Target, gamma-butyrobetaine hydroxylase-like N-terminal domain-containing protein from bacteria: MSEPHVDPLRIEPTEDRERLQIEWKDGVVSEYVPRYLRLLCPCAGCVDEMSGVRTLIPESVDANIYPTAIHYIGQYALQFVWSDGHSTGLYTFEYLREIWDAEPGSL

Starting antibody Fv, numbered sequentially along each chain: VH: EVQLVQSGAEVKKPGSSVKVSCKASGGQFGDGTFSWVRQAPGQGLEWMGGIPPVLGTANYAQKFQGRVTITADESTSTAYMELSSLRSEDTAVYYCARLTIGSKGLQIWGQGTLVTVSS VL: NFMLTQPHSVSESPGKTVTISCTRSSGSIGSHAVYWYQQRPGSAPTTVIYRNSRRPSGVPDRFSGSIDSSSNSASLTISGLKTEDEADYYCQSRDSSTGARVFGGGTKLTVL

Structure prediction before any mutation:
């Protein structure tokens, strides 16, 4: 059973559709800029497995990138299908929460 | 293990600038956020601002807006904090701190850099 | 903007339990993760609790953190106090509107 802070209730775009919003069972509402999520893609094409260093070049990601689809993977992750065709990253709910907790502020 | 090593102590005159470095080793530099926190003698901790290196855009505490610049250099795995127009009140120990995404959310602190501003 | 209020000092005998409170003045304490830092004299802070209640590797299980939404506060509890626990303790949270990180004023723990 997931703890409330990594157990999403609702995943939807914000009203202005500029961000992804997640409401968690612990009552927190997190928001994500699409480009920020794309730059943080955890897949093997974006992160070197051996060193853990990001290999994705930030300039290669379109400023206006957006998800064209979002899929649940089991009860523990989301898969984003990006407008650049990229879809190999699995974002665990733990990872999504860590991104929010680490965010330095409004972007 | 992730470690943060900061540049050495500095003595500065009022009106000058200081740039403190924070080199990260043993981890993913691009993930998470670097924060800068200062502590004046006998005082508590004060957040100055932070930067997620992957975005390159810093966020600043309002008190420091306009005087502080925070940057990250991925090629050297180093974050920087530059404070300008120094005053004696800026005498403090300056810490960098790191919250790495995917490392269980653990915040790691550098050893601190003493900056003394005296005329 | 909000403040995190901690007692200025607390003291207790070795082997006993102490609780340090951290009360948020506006907005919910539960909106963002609360961190706790220990700072011994002359040293950098170290994290003893992250994400409200989790311990980093190497932090003894006698350190615990909790959230109380009814009092809008977080607590650090240290059981089985040892003399090496004598330090300053700071809580930290985030401002939802600006994302700024806010520290409590700090609590000096004396172990008598």
């Amino acid at each position: 059973m997931s703890e409330p802070h990594v157990d999403p209730l609702r995943i939807e775009p914000t009203e202005d559709r500029e961000r992804l919003q997640i409401e968690w069972k612990d009552g927190v509402v997190s928001e994500y800029v699409p480009r920020y999520l794309r730059l943080l893609c955890p897949c093997a094409g974006c992160v070197d497995e051996m060193s853990g260093v990001r290999t994705l070049i930030p300039e290669s990601v379109d400023a206006n990138i957006y998800p064209t689809a979002i899929h649940y993977i089991g009860q523990y992750a989301l898969q984003f299908v990006w407008s650049d065709g990229h879809s190999t990253g699995l974002y665990t709910f733990e990872y999504l929460r860590e991104i929010w907790d680490a965010e330095p502020g409004s972007l | 293990e992730v470690q943060l090593v900061q540049s050495g102590a500095e003595v500065k005159k009022p009106g000058s600038s200081v740039k403190v470095s924070c080199k990260a080793s043993g981890g993913q530099f691009g993930d998470g956020t670097f924060s800068w926190v200062r502590q004046a003698p006998g005082q508590g901790l004060e957040w100055m601002g932070g930067i997620p290196p992957v975005l390159g855009t810093a966020n600043y505490a309002q008190k420091f807006q306009g005087r502080v610049t925070i940057t990250a250099d991925e090629s050297t795995s180093t974050a920087y904090m530059e404070l300008s127009s120094l005053r004696s009140e800026d005498t403090a120990v300056y810490y960098c701190a790191r919250l790495t995404i995917g490392s269980k959310g653990l915040q790691i602190w550098g050893q601190g850099t003493l900056v003394t501003v005296s005329s | 903007n909000f403040m995190l209020t901690q007692p200025h000092s607390v003291s207790e005998s070795p082997g006993k339990t102490v609780t340090i409170s951290c009360t948020r003045s506006s907005g919910s304490i539960g909106s963002h993760a609360v961190y706790w830092y220990q700072q011994r004299p002359g040293s950098a802070p170290t994290t003893v609790i992250y994400r409200n209640s989790r311990r980093p590797s190497g932090v003894p299980d006698r350190f615990s953190g909790s959230i109380d939404s009814s009092s809008n506060s977080a607590s650090l509890t240290i059981s089985g106090l040892k003399t090496e626990d004598e330090a300053d303790y700071y809580c930290q949270s985030r401002d939802s509107s600006t994302g700024a990180r806010v520290f409590g004023g700090g609590t000096k723990l004396t172990v008598l």

All structures and binding effects here are model predictions, and experiments might show otherwise.

The first variant, light-chain S97Y, scored level with the starting design, which remained the reference. S97 in CDR-L3 had no steady contact with the target, and the much larger tyrosine only grazed target S106. Nearby, light-chain R94 shifted its packing from target E103 to W100.

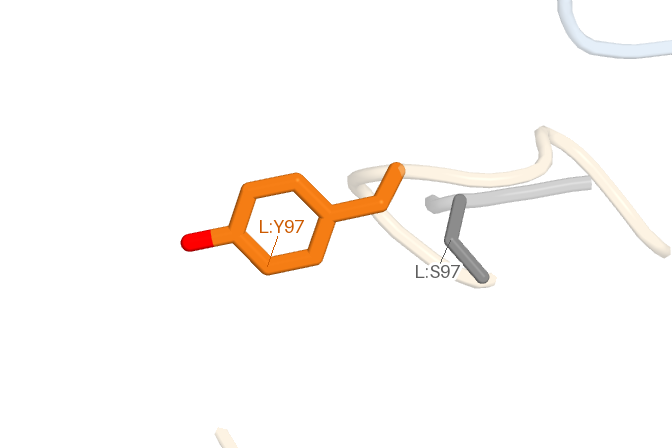
Light-chain S97Y is shown with the old side chain gray and the new one orange; target residues, blue in other close-ups, are too distant to appear. These views use one predicted model apiece and draw its polar contacts as dashes; some don't hold up in repeat predictions, and the text doesn't count them.

Heavy-chain D31Q also left the ranking about unchanged and was not kept. D31 in CDR-H1 had formed a salt bridge with target R54, whereas the neutral glutamine only brushed target L40, R54 and Y95. Two light-chain polar contacts also disappeared, while heavy-chain I101 gained packing against target A102. The contacts did not explain why the losses cost so little.

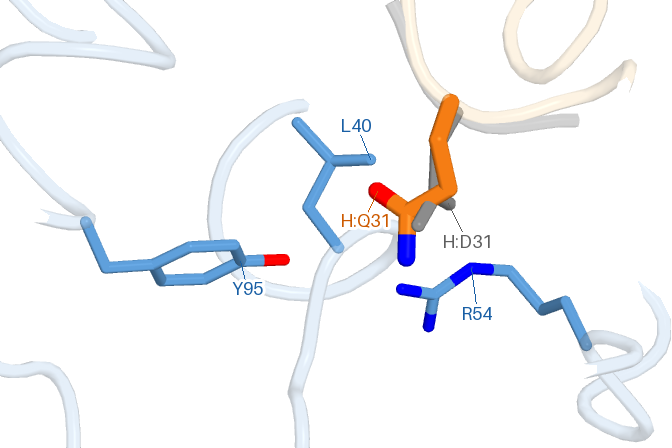
Heavy-chain D31Q is shown with target L40, R54 and Y95.

A variant combining heavy-chain Q28S and K104G with light-chain H32N scored far above the reference and replaced it. In CDR-H3, K104 had hardly reached target E98, but G104 hydrogen-bonded to it through its backbone. The other changes lightened contacts: Q28 in CDR-H1 had rested against target G52, while serine skimmed G52, V53 and R54, and in CDR-L1 asparagine kept little of the histidine's packing against target W100.

Elsewhere, light-chain S96 settled against target W100, heavy-chain I101 exchanged target L40 for A102, and light-chain R51 lost its hold on target E98. This variant alone could not divide the credit among the three changes.

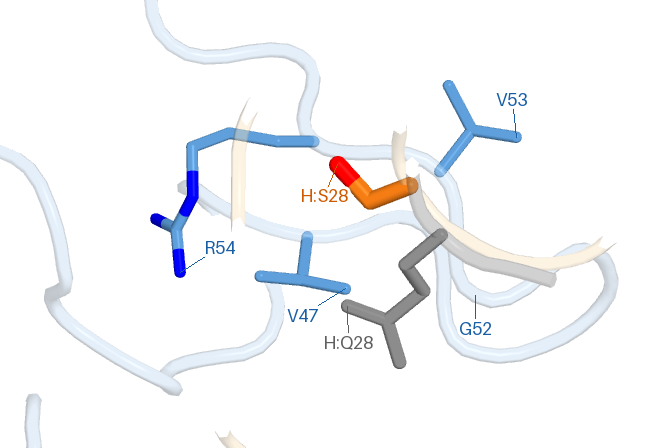
Heavy-chain Q28S is shown beside target V47, G52, V53 and R54.

With light-chain G99Y, the modelled interface neither improved nor deteriorated, and the reference stood. The CDR-L3 glycine had lain at the edge of target P104 and G105, and the tyrosine ring packed against both as well as E103. Covering more of this target loop apparently added little.

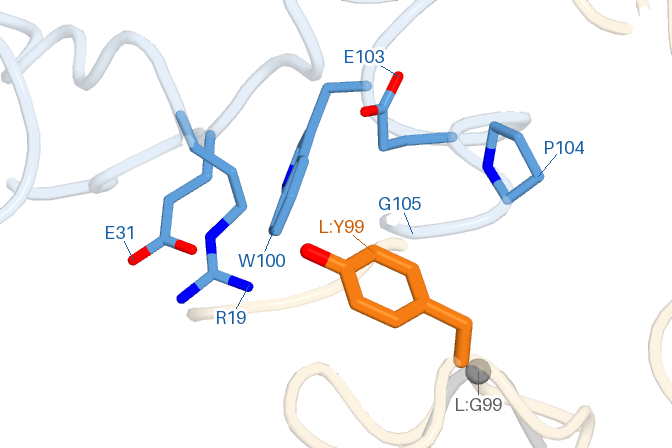
Light-chain G99Y is shown with nearby target residues, including E103, P104 and G105.

Heavy-chain G102V ranked far lower than the reference. The backbone of G102 in CDR-H3 had hydrogen-bonded to E98 on a target helix; with valine, the antibody could not be placed on the target with confidence. A branched side chain probably either lacked room so close to the helix or prevented a loop shape that glycine allowed.

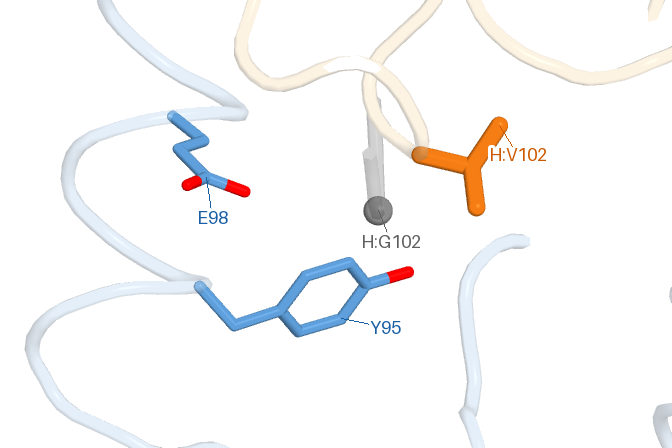
Heavy-chain G102V is shown next to target Y95 and E98.

Restoring the original lysine with heavy-chain G104K was predicted to destabilize the complex. This isolated one of the three earlier changes and indicated that glycine had contributed to their gain. The backbone hydrogen bond to target E98 survived with lysine, however, so that bond alone could not be the reason. Light-chain R54 lost a salt bridge with target E94 and heavy-chain I101 regained target L40, suggesting that the long side chain altered how the antibody sat.

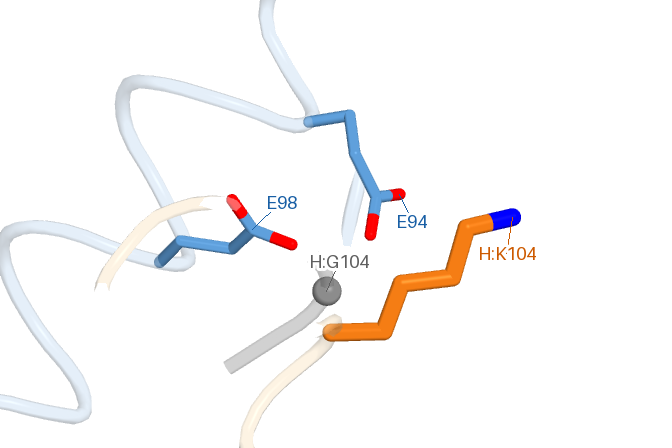
Heavy-chain G104K is shown with target E94 and E98.

Three conservative changes, heavy-chain S28T and D31E with light-chain R101K, together scored below the reference. T28 leaned on target S51 in place of serine's faint contacts, and E31 kept the salt bridge with target R54 while packing against it and L40. In CDR-L3, R101 had hydrogen-bonded to the backbone of target E103, but lysine found no lasting partner. Losing arginine's reach and multiple hydrogen-bond donors was a plausible cause, though that change was not tested alone.

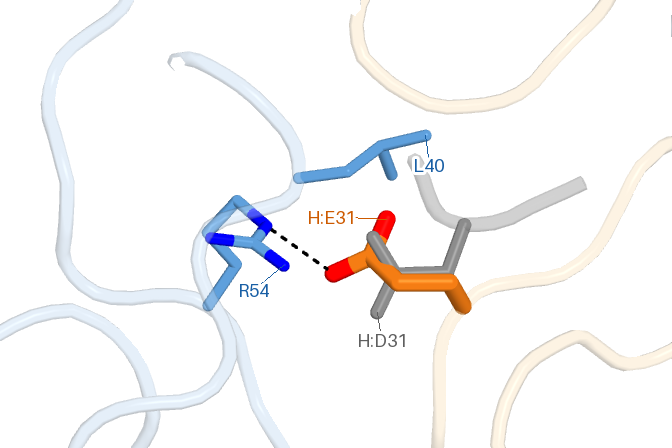
Heavy-chain D31E is shown beside target L40 and R54.

Replacing three glycines, through heavy-chain G32L and G102L and light-chain G30M, made the modelled interface deteriorate sharply. No reliable binding pose emerged. Heavy-chain G32 and light-chain G30 had made only glancing contact with target Y36 and V28, respectively, while heavy-chain G102 had bonded to target E98. Given the valine result, G102L was the likeliest cause, but the others could have contributed.

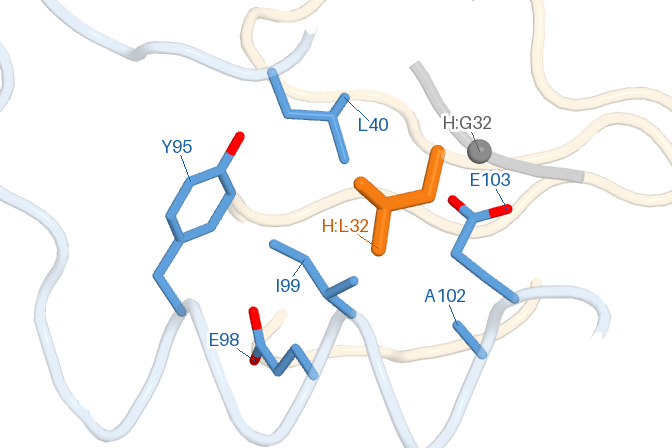
Heavy-chain G32L is shown with target residues including L40, Y95, I99 and A102.

Heavy-chain V54I ranked higher and became the reference. Valine and isoleucine at this CDR-H2 position both packed against Y36 and L39 on a target helix, so the gain involved no new partner. Isoleucine's extra carbon probably filled this hydrophobic patch more completely while preserving the branched shape.

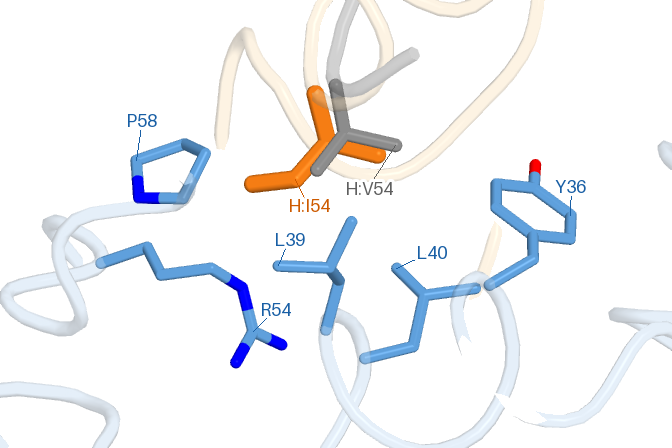
Heavy-chain V54I is shown among target Y36, L39, L40, R54 and P58.

The heavy-chain G102D variant was predicted to destabilize the complex severely. Aspartate lost glycine's backbone hydrogen bond to target E98 and made no steady contact of its own. Heavy-chain G104 also let go of E98, and heavy-chain D31 parted from target L40 and R54. Repulsion from E98 may have added to the damage, but uncharged valine had also fared badly, pointing to a need for glycine's size or flexibility.

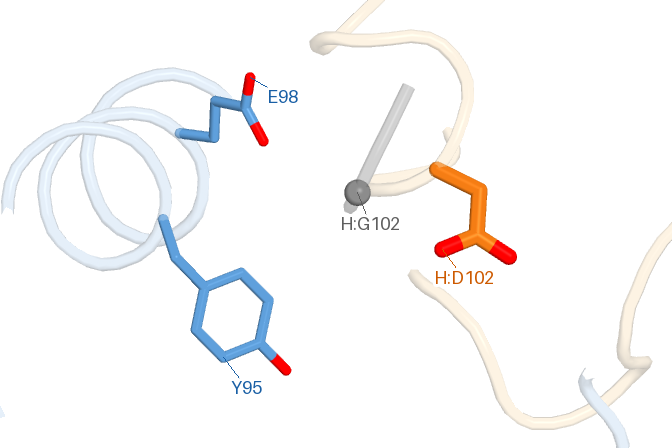
Heavy-chain G102D is shown with target Y95 and E98.

The modelled interface improved with light-chain G30R, which was carried into the reference. The CDR-L1 glycine had grazed target V28, and arginine made similarly light contact with D26 and V28. New hydrogen bonds appeared elsewhere in the light chain: from the S31 backbone to target W100, from Y35 to target D101, and from R94 to the D101 backbone. Arginine may have helped by settling these loops or through attraction to the acidic D26, although no salt bridge formed.

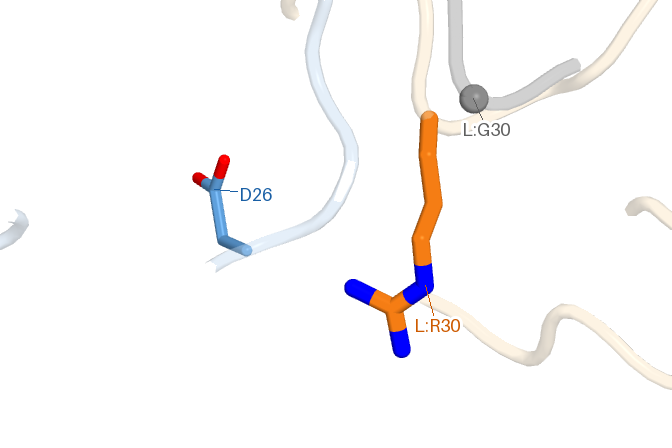
Light-chain G30R is shown near target D26.

Heavy-chain I54E, L55M and T57F, all in CDR-H2, together scored far below the new reference. E54 gave up isoleucine's packing against target Y36 and L39 and only brushed P58. M55 kept leucine's contact with target Y36 and added L39, while F57, like threonine, scarcely reached target L107. Farther away, heavy-chain I101 lost target I99, and light-chain Y35 and R94 lost their hydrogen bonds to target D101. Placing a charge at a hydrophobic patch was the most plausible problem, although I54E was not isolated.

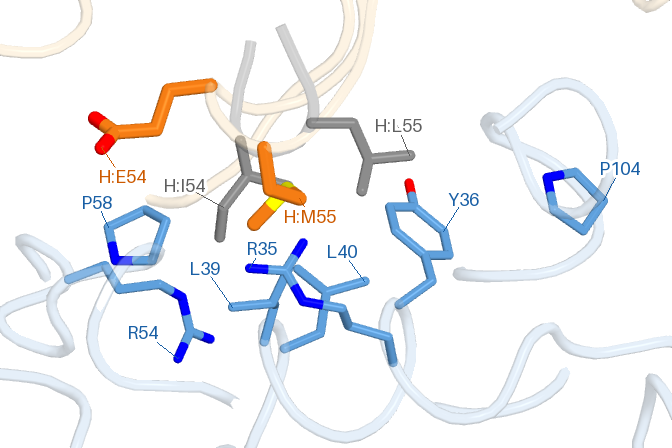
Heavy-chain L55M and I54E are shown with target residues including Y36, L39, L40 and P58.

Heavy-chain G104H ranked lower than the reference. Glycine's backbone hydrogen bond to target E98 gave way to a marginal contact. Lysine had kept that bond and still scored below glycine, so the shared drawback was probably bulk in this part of CDR-H3.

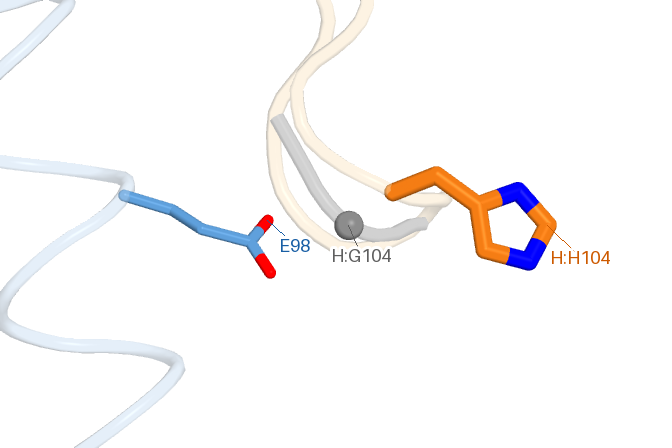
Heavy-chain G104H is shown beside target E98.

Combining heavy-chain D31N and G102A with light-chain R51F was predicted to destabilize the complex greatly. The pose was too uncertain for new contacts to be read. The changes removed the charges behind the salt bridges from heavy-chain D31 to target R54 and from light-chain R51 to target E94 and D101, and added a methyl group to the glycine facing target E98. The result matched the other G102 replacements but did not show that alanine alone was too large.

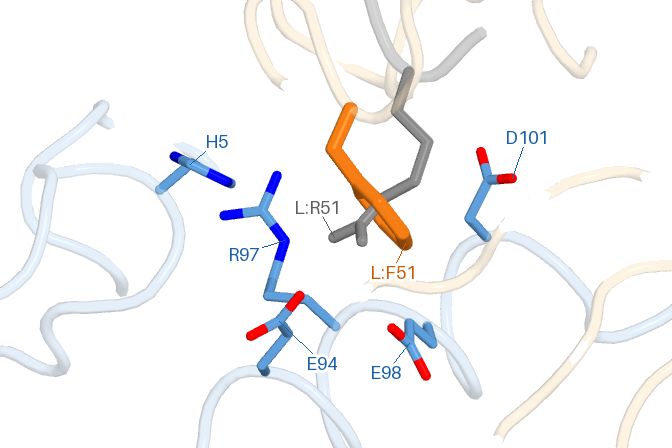
Light-chain R51F is shown among target H5, E94, R97, E98 and D101.

On its own, light-chain R51K scored below the reference. Arginine in CDR-L2 had bridged both target E94 and D101, despite lying near the positive target R97, whereas lysine held only E94. Light-chain R94 also moved its packing from target D101 to E103. Charge alone seemed insufficient, probably because spanning both acids required arginine's broad guanidinium group.

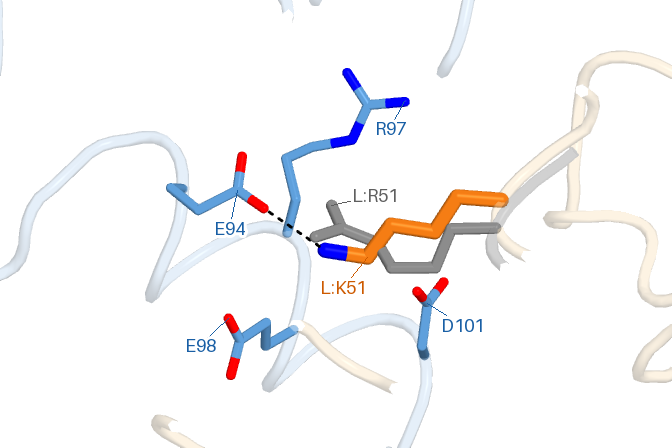
Light-chain R51K is shown with target E94, R97, E98 and D101.

The best design overall was the reference established by light-chain G30R, which also carried heavy-chain Q28S, V54I and K104G and light-chain H32N. It ranked far higher than the start, and its interface was predicted with confidence.

Final sequence: VH: EVQLVQSGAEVKKPGSSVKVSCKASGGSFGDGTFSWVRQAPGQGLEWMGGIPPILGTANYAQKFQGRVTITADESTSTAYMELSSLRSEDTAVYYCARLTIGSGGLQIWGQGTLVTVSS VL: NFMLTQPHSVSESPGKTVTISCTRSSGSIRSNAVYWYQQRPGSAPTTVIYRNSRRPSGVPDRFSGSIDSSSNSASLTISGLKTEDEADYYCQSRDSSTGARVFGGGTKLTVL

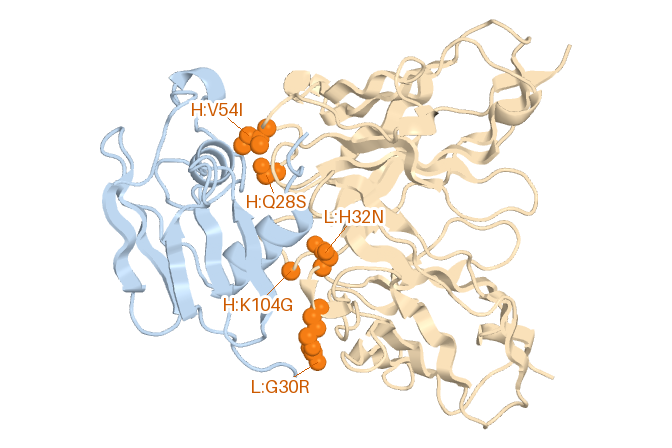
The whole final complex is shown with the target pale blue, the binder pale orange and the side chains that differ from the start as orange spheres.

Against this target, the predictions favored a CDR-H3 that offered its backbone to target E98, with glycine at heavy-chain 102 and 104, and a hydrophobic heavy-chain I101 against target L40, Y95, I99 and A102. The target's Y36 and L39 patch suited aliphatic side chains, with isoleucine preferred over valine at heavy-chain 54. On the light chain, the predictions favored arginine at 51 to span target E94 and D101, and arginine at 30 near target D26, alongside hydrogen bonds from Y35, R94 and R101 around target W100 and D101.

They argued against replacing heavy-chain G102, adding bulk at heavy-chain 104 or substituting lysine for light-chain R51. Less certainly, since the evidence came from combined changes, they disfavored an acid at heavy-chain 54 and lysine at light-chain 101. The heavy-chain D31 salt bridge appeared dispensable in the starting design, and tyrosine at light-chain 97 or 99 brought no predicted gain in binding.